Shaping an antibody against the Rho-binding antiterminator

The surface this antibody covers on the Rho-binding antiterminator of Alteromonas sp. 5E99-2 consists mostly of strands and their adjoining loops, with hydrophobic side chains set among polar and acidic ones. All structures and binding outcomes here are computed, so read them as plausible estimates rather than measurements.

Target sequence: MISCSDYDYIELVCLYKMTVELHFEGFSIIGVAHDTKRNSELLEGIQLIIEDDVQWYPLDTLLAMTAITKNTFFQHLEFSH

Starting antibody Fv: VH: EVQLVESGGGLVKPGGSLKLSCTASGFDFKLHAMSWVRQTPEKRLEWVAFIVNVNSETYYPDTVKGRFTISRDNAENTLYLQMSSLKSEDTAIYYCARYQLNSFDYWGLGTTLTVSS VL: DIQMTQSPSSLSASLGGRVTITCKASQDVSNLLAWYQHKPGKGPRLLIHYASKLQPGIPSRFSGSGSGRDYSFSISNLEPEDVATYYCLQATLPASFGAGTKLELK

Predicted starting complex, target first:
């Protein structure tokens, strides 16, 4: 699905609790990266914290990620599938 | 239908203060980052402030940093811009804008601020 | 900070014609570039995001292209309603707009 090098960035934003914008087809979601987790169907996803709720988003349909907070790691990443 | 309605513009003397409001409807306001963008008399568009929907994170260009404060009330679906130490260069039409997919996809009609003696 | 250089500042074209407007970024913006139409008394209208993706409800005679630092926007089959000022935007903070292009009909 997502390459190993792309997945490293997913882990990095979770490690540093970065505010990110996740891009999906036709919309995007902003939240604080929290952790990676498989859902009840064993699909890999990223958890975001939005208004004290943990929200899960699938990695297999994730098109891109933008760093909202300026940082030294990346500004915008497009994921290959 | 997404709507953004700005209000609170007017005539203010240099050094004065004014608070703008923007009422949002037709979408889930708390899930979106929001921005203020202004159009100067020279017809330039300038980003003025950005507020994330999480962590109370706010961002400003150097031209307004320390003088302007963006805030939001998610229960009232309302975005605010508190402006102080106003200068003639702040004269503009101020737009409320919704952030989506690295762009501002919906805008209001604007409210006009004039800073003049 | 990223500067956007938009050209031309104004242009005049005939009904049914085609126009092209360009924006050059001071650094690579990775296709994170939008195009707006702005008419007096209204808010800006998003036409294109991500350099080339047309917003829902926008006619296909509007198009965008480019990559890296160099982006183009075109209107074909010009109609009277296309009289407006057009702006490019890069929205990575701090966000910045091009200076605008005023389009008039001959």
């Amino acid at each position: 699905m997502i390459s190993c090098s792309d997945y490293d960035y997913i882990e990095l934003v979770c490690l540093y609790k970065m505010t990110v914008e996740l891009h999906f087809e036709g919309f995007s979601i902003i939240g604080v990266a929290h952790d990676t987790k498989r859902n009840s169907e064993l699909l890999e996803g990223i958890q975001l914290i939005i208004e004290d709720d943990v929200q899960w988003y699938p990695l297999d349909t994730l098109l891109a990620m933008t760093a909202i907070t300026k940082n030294t790691f990346f500004q915008h990443l497009e994921f290959s599938h | 239908e997404v709507q953004l309605v700005e209000s609170g513009g007017g005539l203010v003397k240099p050094g004065g203060s004014l608070k703008l409001s923007c009422t949002a409807s037709g979408f889930d306001f708390k899930l979106h980052a929001m921005s203020w963008v202004r159009q100067t008399p020279e017809k330039r568009l300038e980003w003025v402030a950005f507020i994330v929907n999480v962590n109370s994170e706010t961002y400003y260009p150097d031209t307004v940093k320390g003088r302007f404060t963006i805030s939001r009330d998610n229960a009232e679906n309302t975005l605010y811009l508190q402006m102080s130490s106003l200068k003639s260069e702040d004269t503009a039409i101020y737009y409320c804008a919704r952030y989506q997919l690295n762009s501002f996809d919906y805008w209001g009609l604007g409210t006009t601020l004039t800073v003049s003696s | 900070d990223i500067q956007m250089t938009q050209s031309p500042s104004s242009l005049s074209a005939s009904l049914g014609g085609r126009v092209t407007i360009t924006c050059k970024a001071s650094q690579d913006v990775s296709n994170l570039l939008a195009w707006y139409q702005h008419k007096p008394g209204k808010g800006p209208r998003l036409l294109i995001h991500y350099a080339s993706k047309l917003q829902p409800g926008i006619p296909s005679r509007f198009s965008g292209s480019g990559s890296g630092r160099d982006y183009s926007f075109s209107i074909s089959n010009l109609e009277p309603e296309d009289v407006a000022t057009y702006y490019c935007l890069q929205a990575t903070l701090p966000a910045s707009f091009g200076a605008g292009t005023k389009l008039e009909l001959k």

H: and L: mark the antibody's heavy and light chains, and unprefixed residues belong to the target. Numbering is sequential along each chain. Each design is made from, and compared with, the current lead, initially the starting antibody.

Q: Judge H:A33L/L:L32E: does binding to the target drop?

A: Yes, predicted binding drops sharply. H:A33 in CDR-H1 grazes I30, and L:L32 in CDR-L1 rests against H76. The variant cannot be placed reliably, so crowding by leucine and a poorly accommodated glutamate charge are only possible explanations.

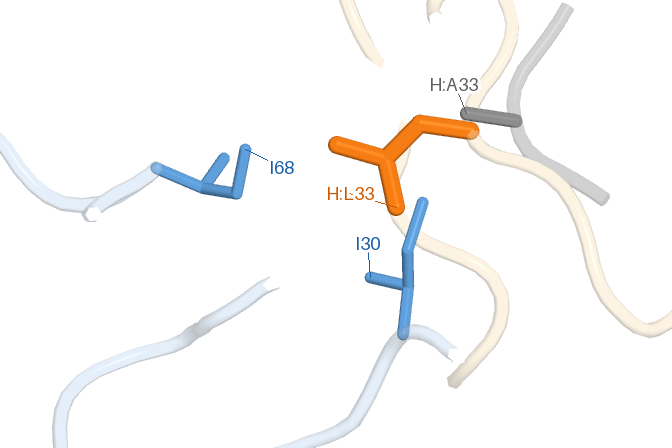
H:A33L near I30 and I68, with the old side chain gray, the new one orange and target residues blue. Dashes in these pictures mark polar contacts in a single prediction; the text goes by what most predictions agree on, which may be fewer bonds.

Q: Does H:Y99D/H:N102I/L:Y50S show enhanced affinity over the current lead?

A: No, predicted affinity is greatly diminished. In the lead's CDR-H3, H:Y99 hydrogen-bonds to E21 and H:N102 to H23 and T66, while L:Y50 in CDR-L2 bonds to E78. No dependable pose emerges for the variant. Aspartate may repel E21, and isoleucine cannot make side-chain hydrogen bonds.

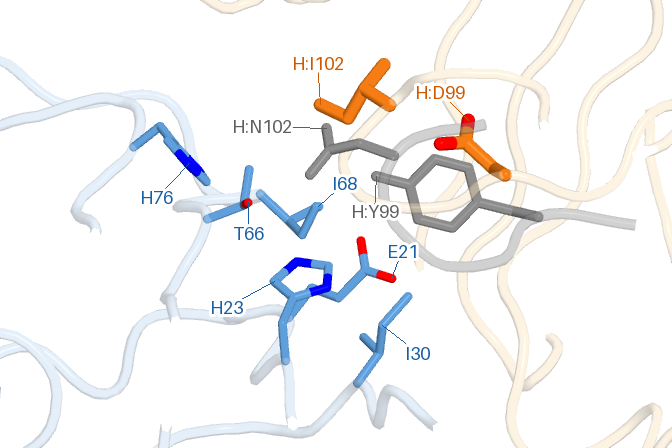
H:N102I and H:Y99D with E21, H23, I30 and T66.

Q: Rank H:L31H/H:L101Y against the current lead: which binds more strongly?

A: The lead is predicted to. H:L101 in CDR-H3 nestles against H23, G26, F27 and S28. Tyrosine adds bonds to the G26 and F27 backbone but leaves H23, and the loop's hydrogen bonds to S28 disappear. In CDR-H1, histidine loses a faint I50 contact.

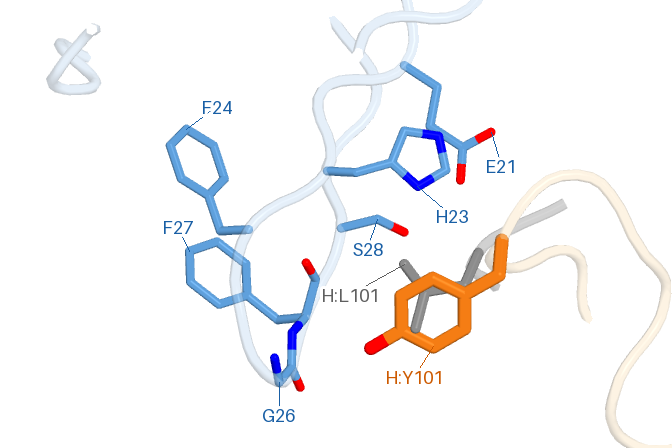
H:L101Y with H23, G26, F27 and S28.

Q: Does H:Y59L/H:L101Y strengthen the antibody's hold?

A: No, modelled binding gets much weaker. H:Y59 in CDR-H2 lies against I68, which leucine only skims. H:Y101 keeps the backbone bonds to E21 and S28, but its packing narrows to F27, and H:Y99 loses its E21 bond. Either replacement could contribute.

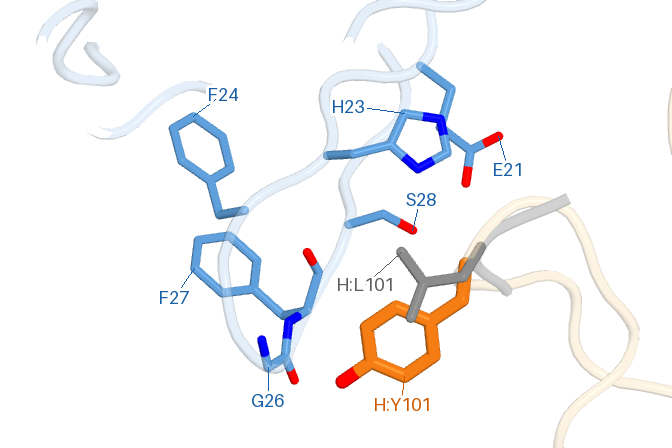
H:L101Y beside E21, F27 and S28.

Q: True or false: L:S30T makes the antibody a weaker binder.

A: False; predicted binding barely shifts. This CDR-L1 serine brushes H76 and E78, and threonine brushes only H76. An extra methyl seems to matter little at the rim. The lead is unchanged.

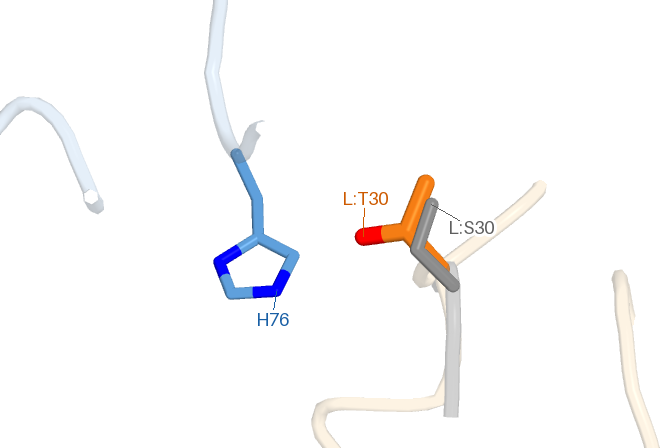
L:S30T near H76.

Q: Judge H:L101T: does binding drop?

A: Yes, it is predicted to drop. Threonine keeps the backbone bond to E21 but loses the one to S28, along with all of leucine's packing. Neighbouring H:Q100 also loses its S28 bonds. The shorter side chain probably cannot cover this patch.

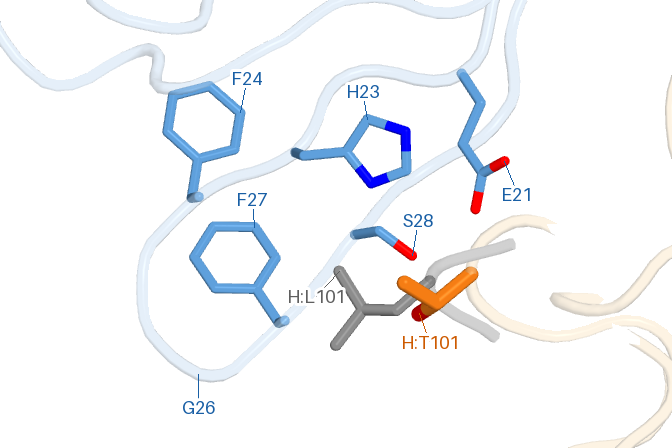
H:L101T with E21, H23, F27 and S28.

Q: Does H:Q100S/H:L101T enhance affinity?

A: No, computed affinity is diminished. H:Q100 in CDR-H3 lies against F27 and bonds to S28, whereas serine hardly reaches the target. Threonine keeps the backbone bonds this time but again lacks leucine's packing. New light-chain contacts with Q75 and H76 apparently do not compensate.

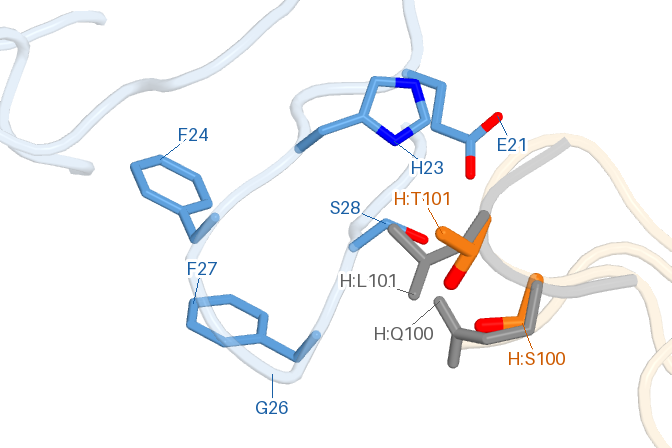
H:L101T and H:Q100S with E21, F27 and S28.

Q: Which binds more strongly, H:Y99V or the current lead?

A: The lead, by prediction. Tyrosine spans E21 and I30 and hydrogen-bonds to the glutamate, while valine makes no lasting contact with the target. H:N102 and L:Y50 pick up contacts, but these seem a poor exchange for the ring's reach.

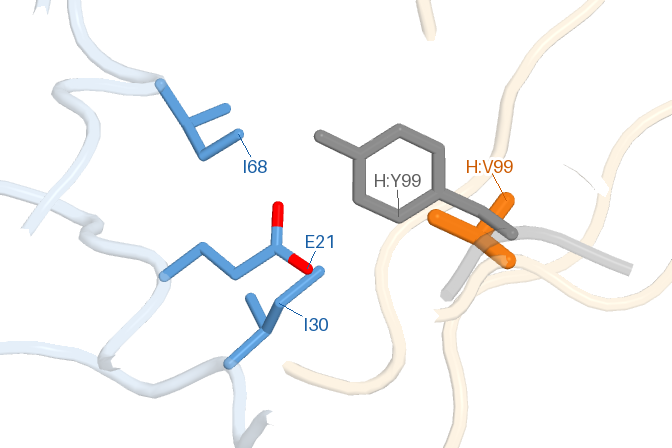
H:Y99V with E21, I30 and I68.

Q: Does H:L101Q/L:T92H strengthen the hold on the target?

A: No, predicted binding gets weaker. Glutamine preserves the backbone bonds but keeps only F27 from leucine's packing partners. In CDR-L3, histidine meets Q75 just as threonine does. Reduced packing at H:101 is the likelier cause, though this design does not isolate it.

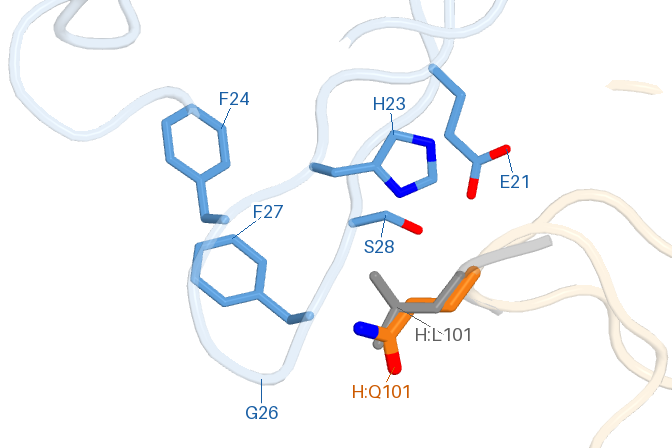
H:L101Q with H23, G26, F27 and S28.

Q: True or false: H:K30L/L:L32I/L:Y50F weakens binding.

A: False; modelled binding stays about the same. Leucine in CDR-H1 takes over lysine's contact with E51, and L:I32 still meets H76. Phenylalanine gives up the hydrogen bond to E78 but lies against both H76 and E78, suggesting that the hydroxyl is dispensable in this combination. None of these replacements is carried forward.

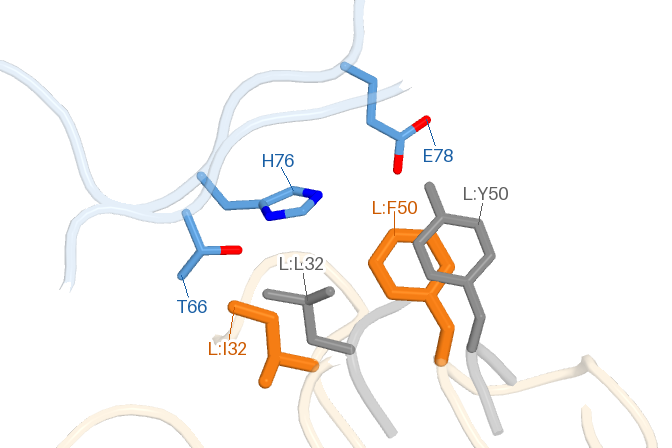
L:Y50F and L:L32I with T66, H76 and E78.

Q: Judge H:Q100Y: does binding drop?

A: Yes, computed binding drops. Tyrosine trades glutamine's S28 bonds and F27 packing for a bond to the G26 backbone. H:L101 also comes away from G26 and F27, so the bulky ring may unsettle its neighbour.

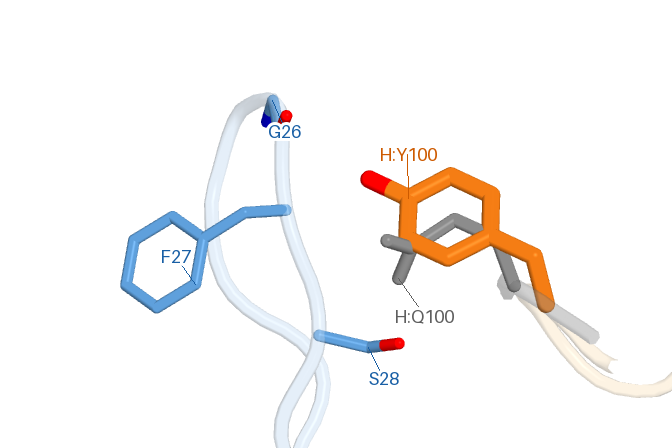
H:Q100Y with G26, F27 and S28.

Q: Does H:Y99F/H:N102S show enhanced affinity over the current lead?

A: Yes, predicted affinity is enhanced, and this design becomes the lead. Phenylalanine stays against I30 but lacks tyrosine's bond to E21. Serine keeps asparagine's backbone bond to E21 and its bond to H23, and exchanges the T66 bond for a side-chain bond to E21. Elsewhere, H:N53 settles against I30 and the light chain gains contacts with H76. The smaller serine may allow a closer fit, but the two replacements cannot be credited separately.

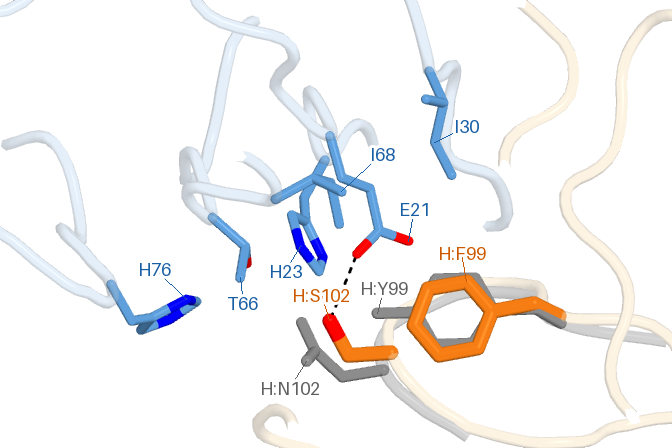
H:N102S and H:Y99F with E21, H23, I30 and T66.

Q: Rank L:T92F against the current lead: which binds more strongly?

A: The variant is predicted to be stronger and takes over as the lead. Threonine packs only against Q75, whereas phenylalanine extends across T66, Q75 and H76. The broad ring probably covers surface that the small side chain leaves open. L:Y50 loses some contact with H76 and E78, while H:V52 gains packing against T19 and framework residue H:N74 against E51.

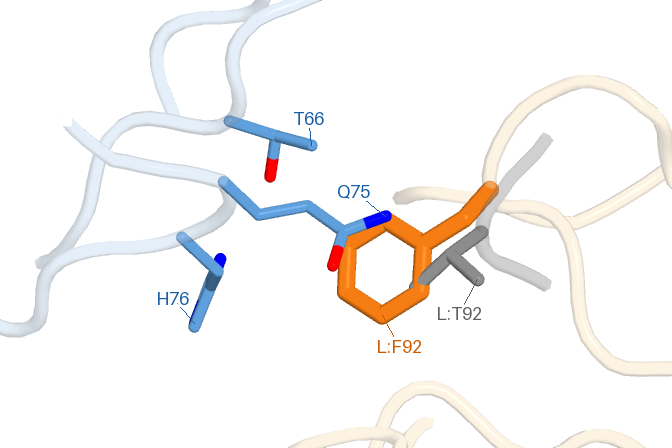
L:T92F with T66, Q75 and H76.

Q: Does H:F99M/H:S102V/L:S30N strengthen the antibody's hold?

A: No, binding is expected to be far weaker. In the lead, H:F99 rests against E21 and I30, H:S102 bonds to E21 and H23, and L:S30 meets H76. The variant's placement is too uncertain to read contacts from. Valine, like isoleucine earlier, puts a branched, nonpolar group beside polar partners, which may be the trouble, although both come with other replacements.

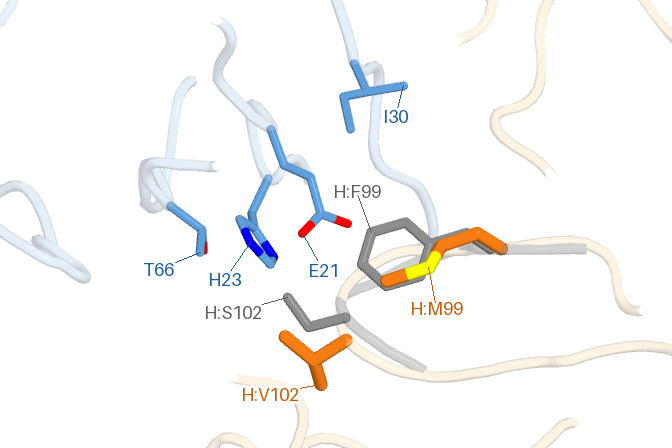
H:S102V and H:F99M laid onto the earlier design's pose, with E21, H23, I30 and T66.

Q: True or false: H:L31I/H:F50Y makes the antibody a weaker binder.

A: True, it is predicted to become weaker. Isoleucine sits against I50 as leucine does, and either ring at H:50 in CDR-H2 only grazes I30 and I68. H:V52 loses its packing against T19 and H:N74 against E51, but the contacts at the replaced positions do not explain the decline.

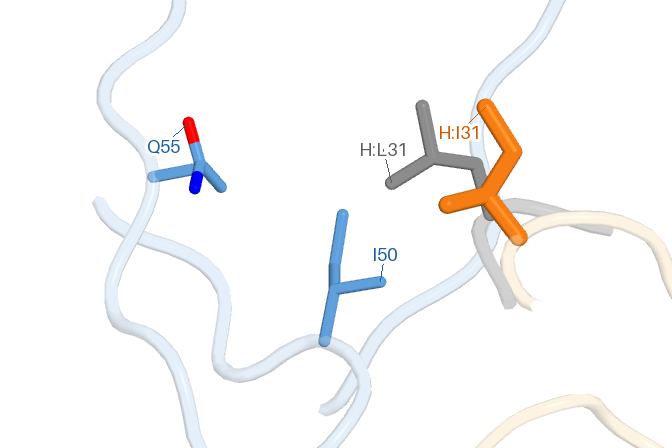
H:L31I with I50 and Q55.

Q: Judge L:Y50K/L:L93Y: does binding drop?

A: Yes, modelled binding drops. Lysine might seem a natural partner for acidic E78, yet it bonds to H23 instead, and tyrosine's E78 bond is lost. In CDR-L3, L:L93Y swaps a glancing contact with I68 for one with K70. A nearby opposite charge does not guarantee a salt bridge.

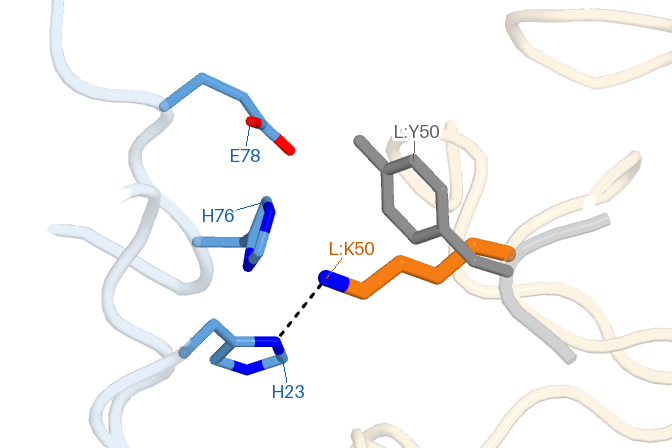
L:Y50K with H23, H76 and E78.

Q: Does H:V52L/L:L32H enhance affinity?

A: No, predicted affinity is greatly diminished. H:V52 in CDR-H2 fits against T19 and I30, while leucine meets I30 and I68. H:E57 loses its T19 bond and H:Y59 its I68 contact, as though the longer side chain displaces its neighbours. L:H32 keeps leucine's H76 contact and adds bonds to T66 and H76, but the share of each replacement in the outcome is unknown.

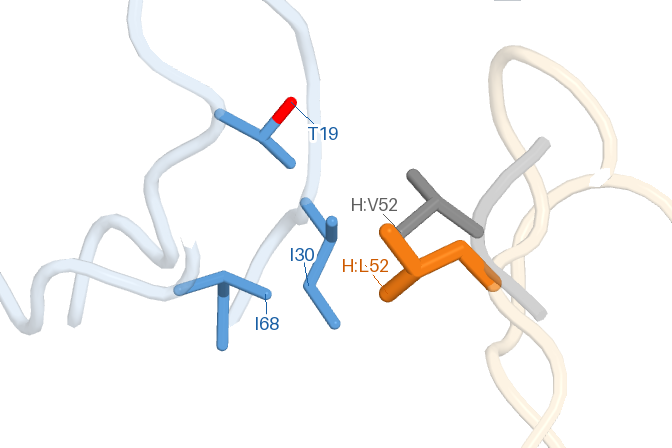
H:V52L with T19, I30 and I68.

Q: Rank H:E57Q/H:F99Y/L:S30T against the current lead: which binds more strongly?

A: The variant appears stronger in the prediction and becomes the lead. Tyrosine restores the hydrogen bond to E21 while keeping the ring against E21 and I30. In CDR-H2, glutamine gives up glutamate's T19 bond and only skims T19 and V32, and L:T30 touches H76 more lightly than serine does. The restored bond may help, as may removing a negative charge facing an acidic target, but neither effect is isolated.

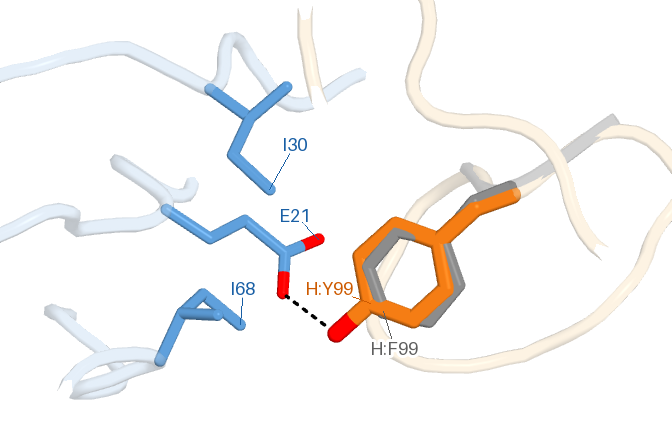
H:F99Y with E21, I30 and I68.

This last lead is the best design overall, with a confidently modelled interface and far better predicted binding than the start. It carries H:E57Q/H:N102S/L:S30T/L:T92F, with H:99 back at its original tyrosine.

Final antibody Fv: VH: EVQLVESGGGLVKPGGSLKLSCTASGFDFKLHAMSWVRQTPEKRLEWVAFIVNVNSQTYYPDTVKGRFTISRDNAENTLYLQMSSLKSEDTAIYYCARYQLSSFDYWGLGTTLTVSS VL: DIQMTQSPSSLSASLGGRVTITCKASQDVTNLLAWYQHKPGKGPRLLIHYASKLQPGIPSRFSGSGSGRDYSFSISNLEPEDVATYYCLQAFLPASFGAGTKLELK

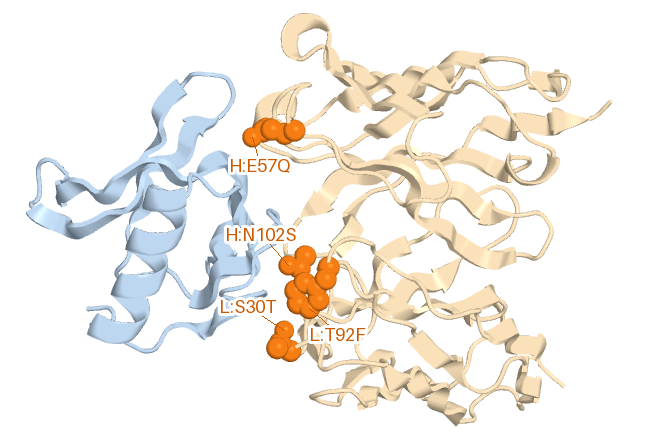
The whole final complex, with the target pale blue, the antibody pale orange and the side chains that differ from the start as orange spheres.

The predictions favor an interface centred on CDR-H3. They favor an aromatic ring at H:99 to reach I30, with tyrosine also bonding to E21, and glutamine at H:100 to bond to S28. Leucine suits H:101, covering G26, F27 and S28 while its backbone bonds to E21 and S28. At H:102, they point to a small polar side chain such as serine for E21 and H23.

Around this centre, the clearest predicted gain from a single replacement is phenylalanine at L:92, lying across T66, Q75 and H76. The favored design also keeps a compact valine at H:52 against T19 and I30, tyrosine at H:59 against I68, an aliphatic side chain at L:32 against H76 and a ring at L:50 beside E78.

The predictions argue against losing the ring at H:99 or replacing H:Q100 or H:L101. Less certainly, since these changes come only in combinations, they disfavor branched hydrophobic residues at H:102, extra bulk at H:33 or H:52, and polar or charged residues at L:32. On this surface, a new hydrogen bond is seldom predicted to repay the loss of close packing.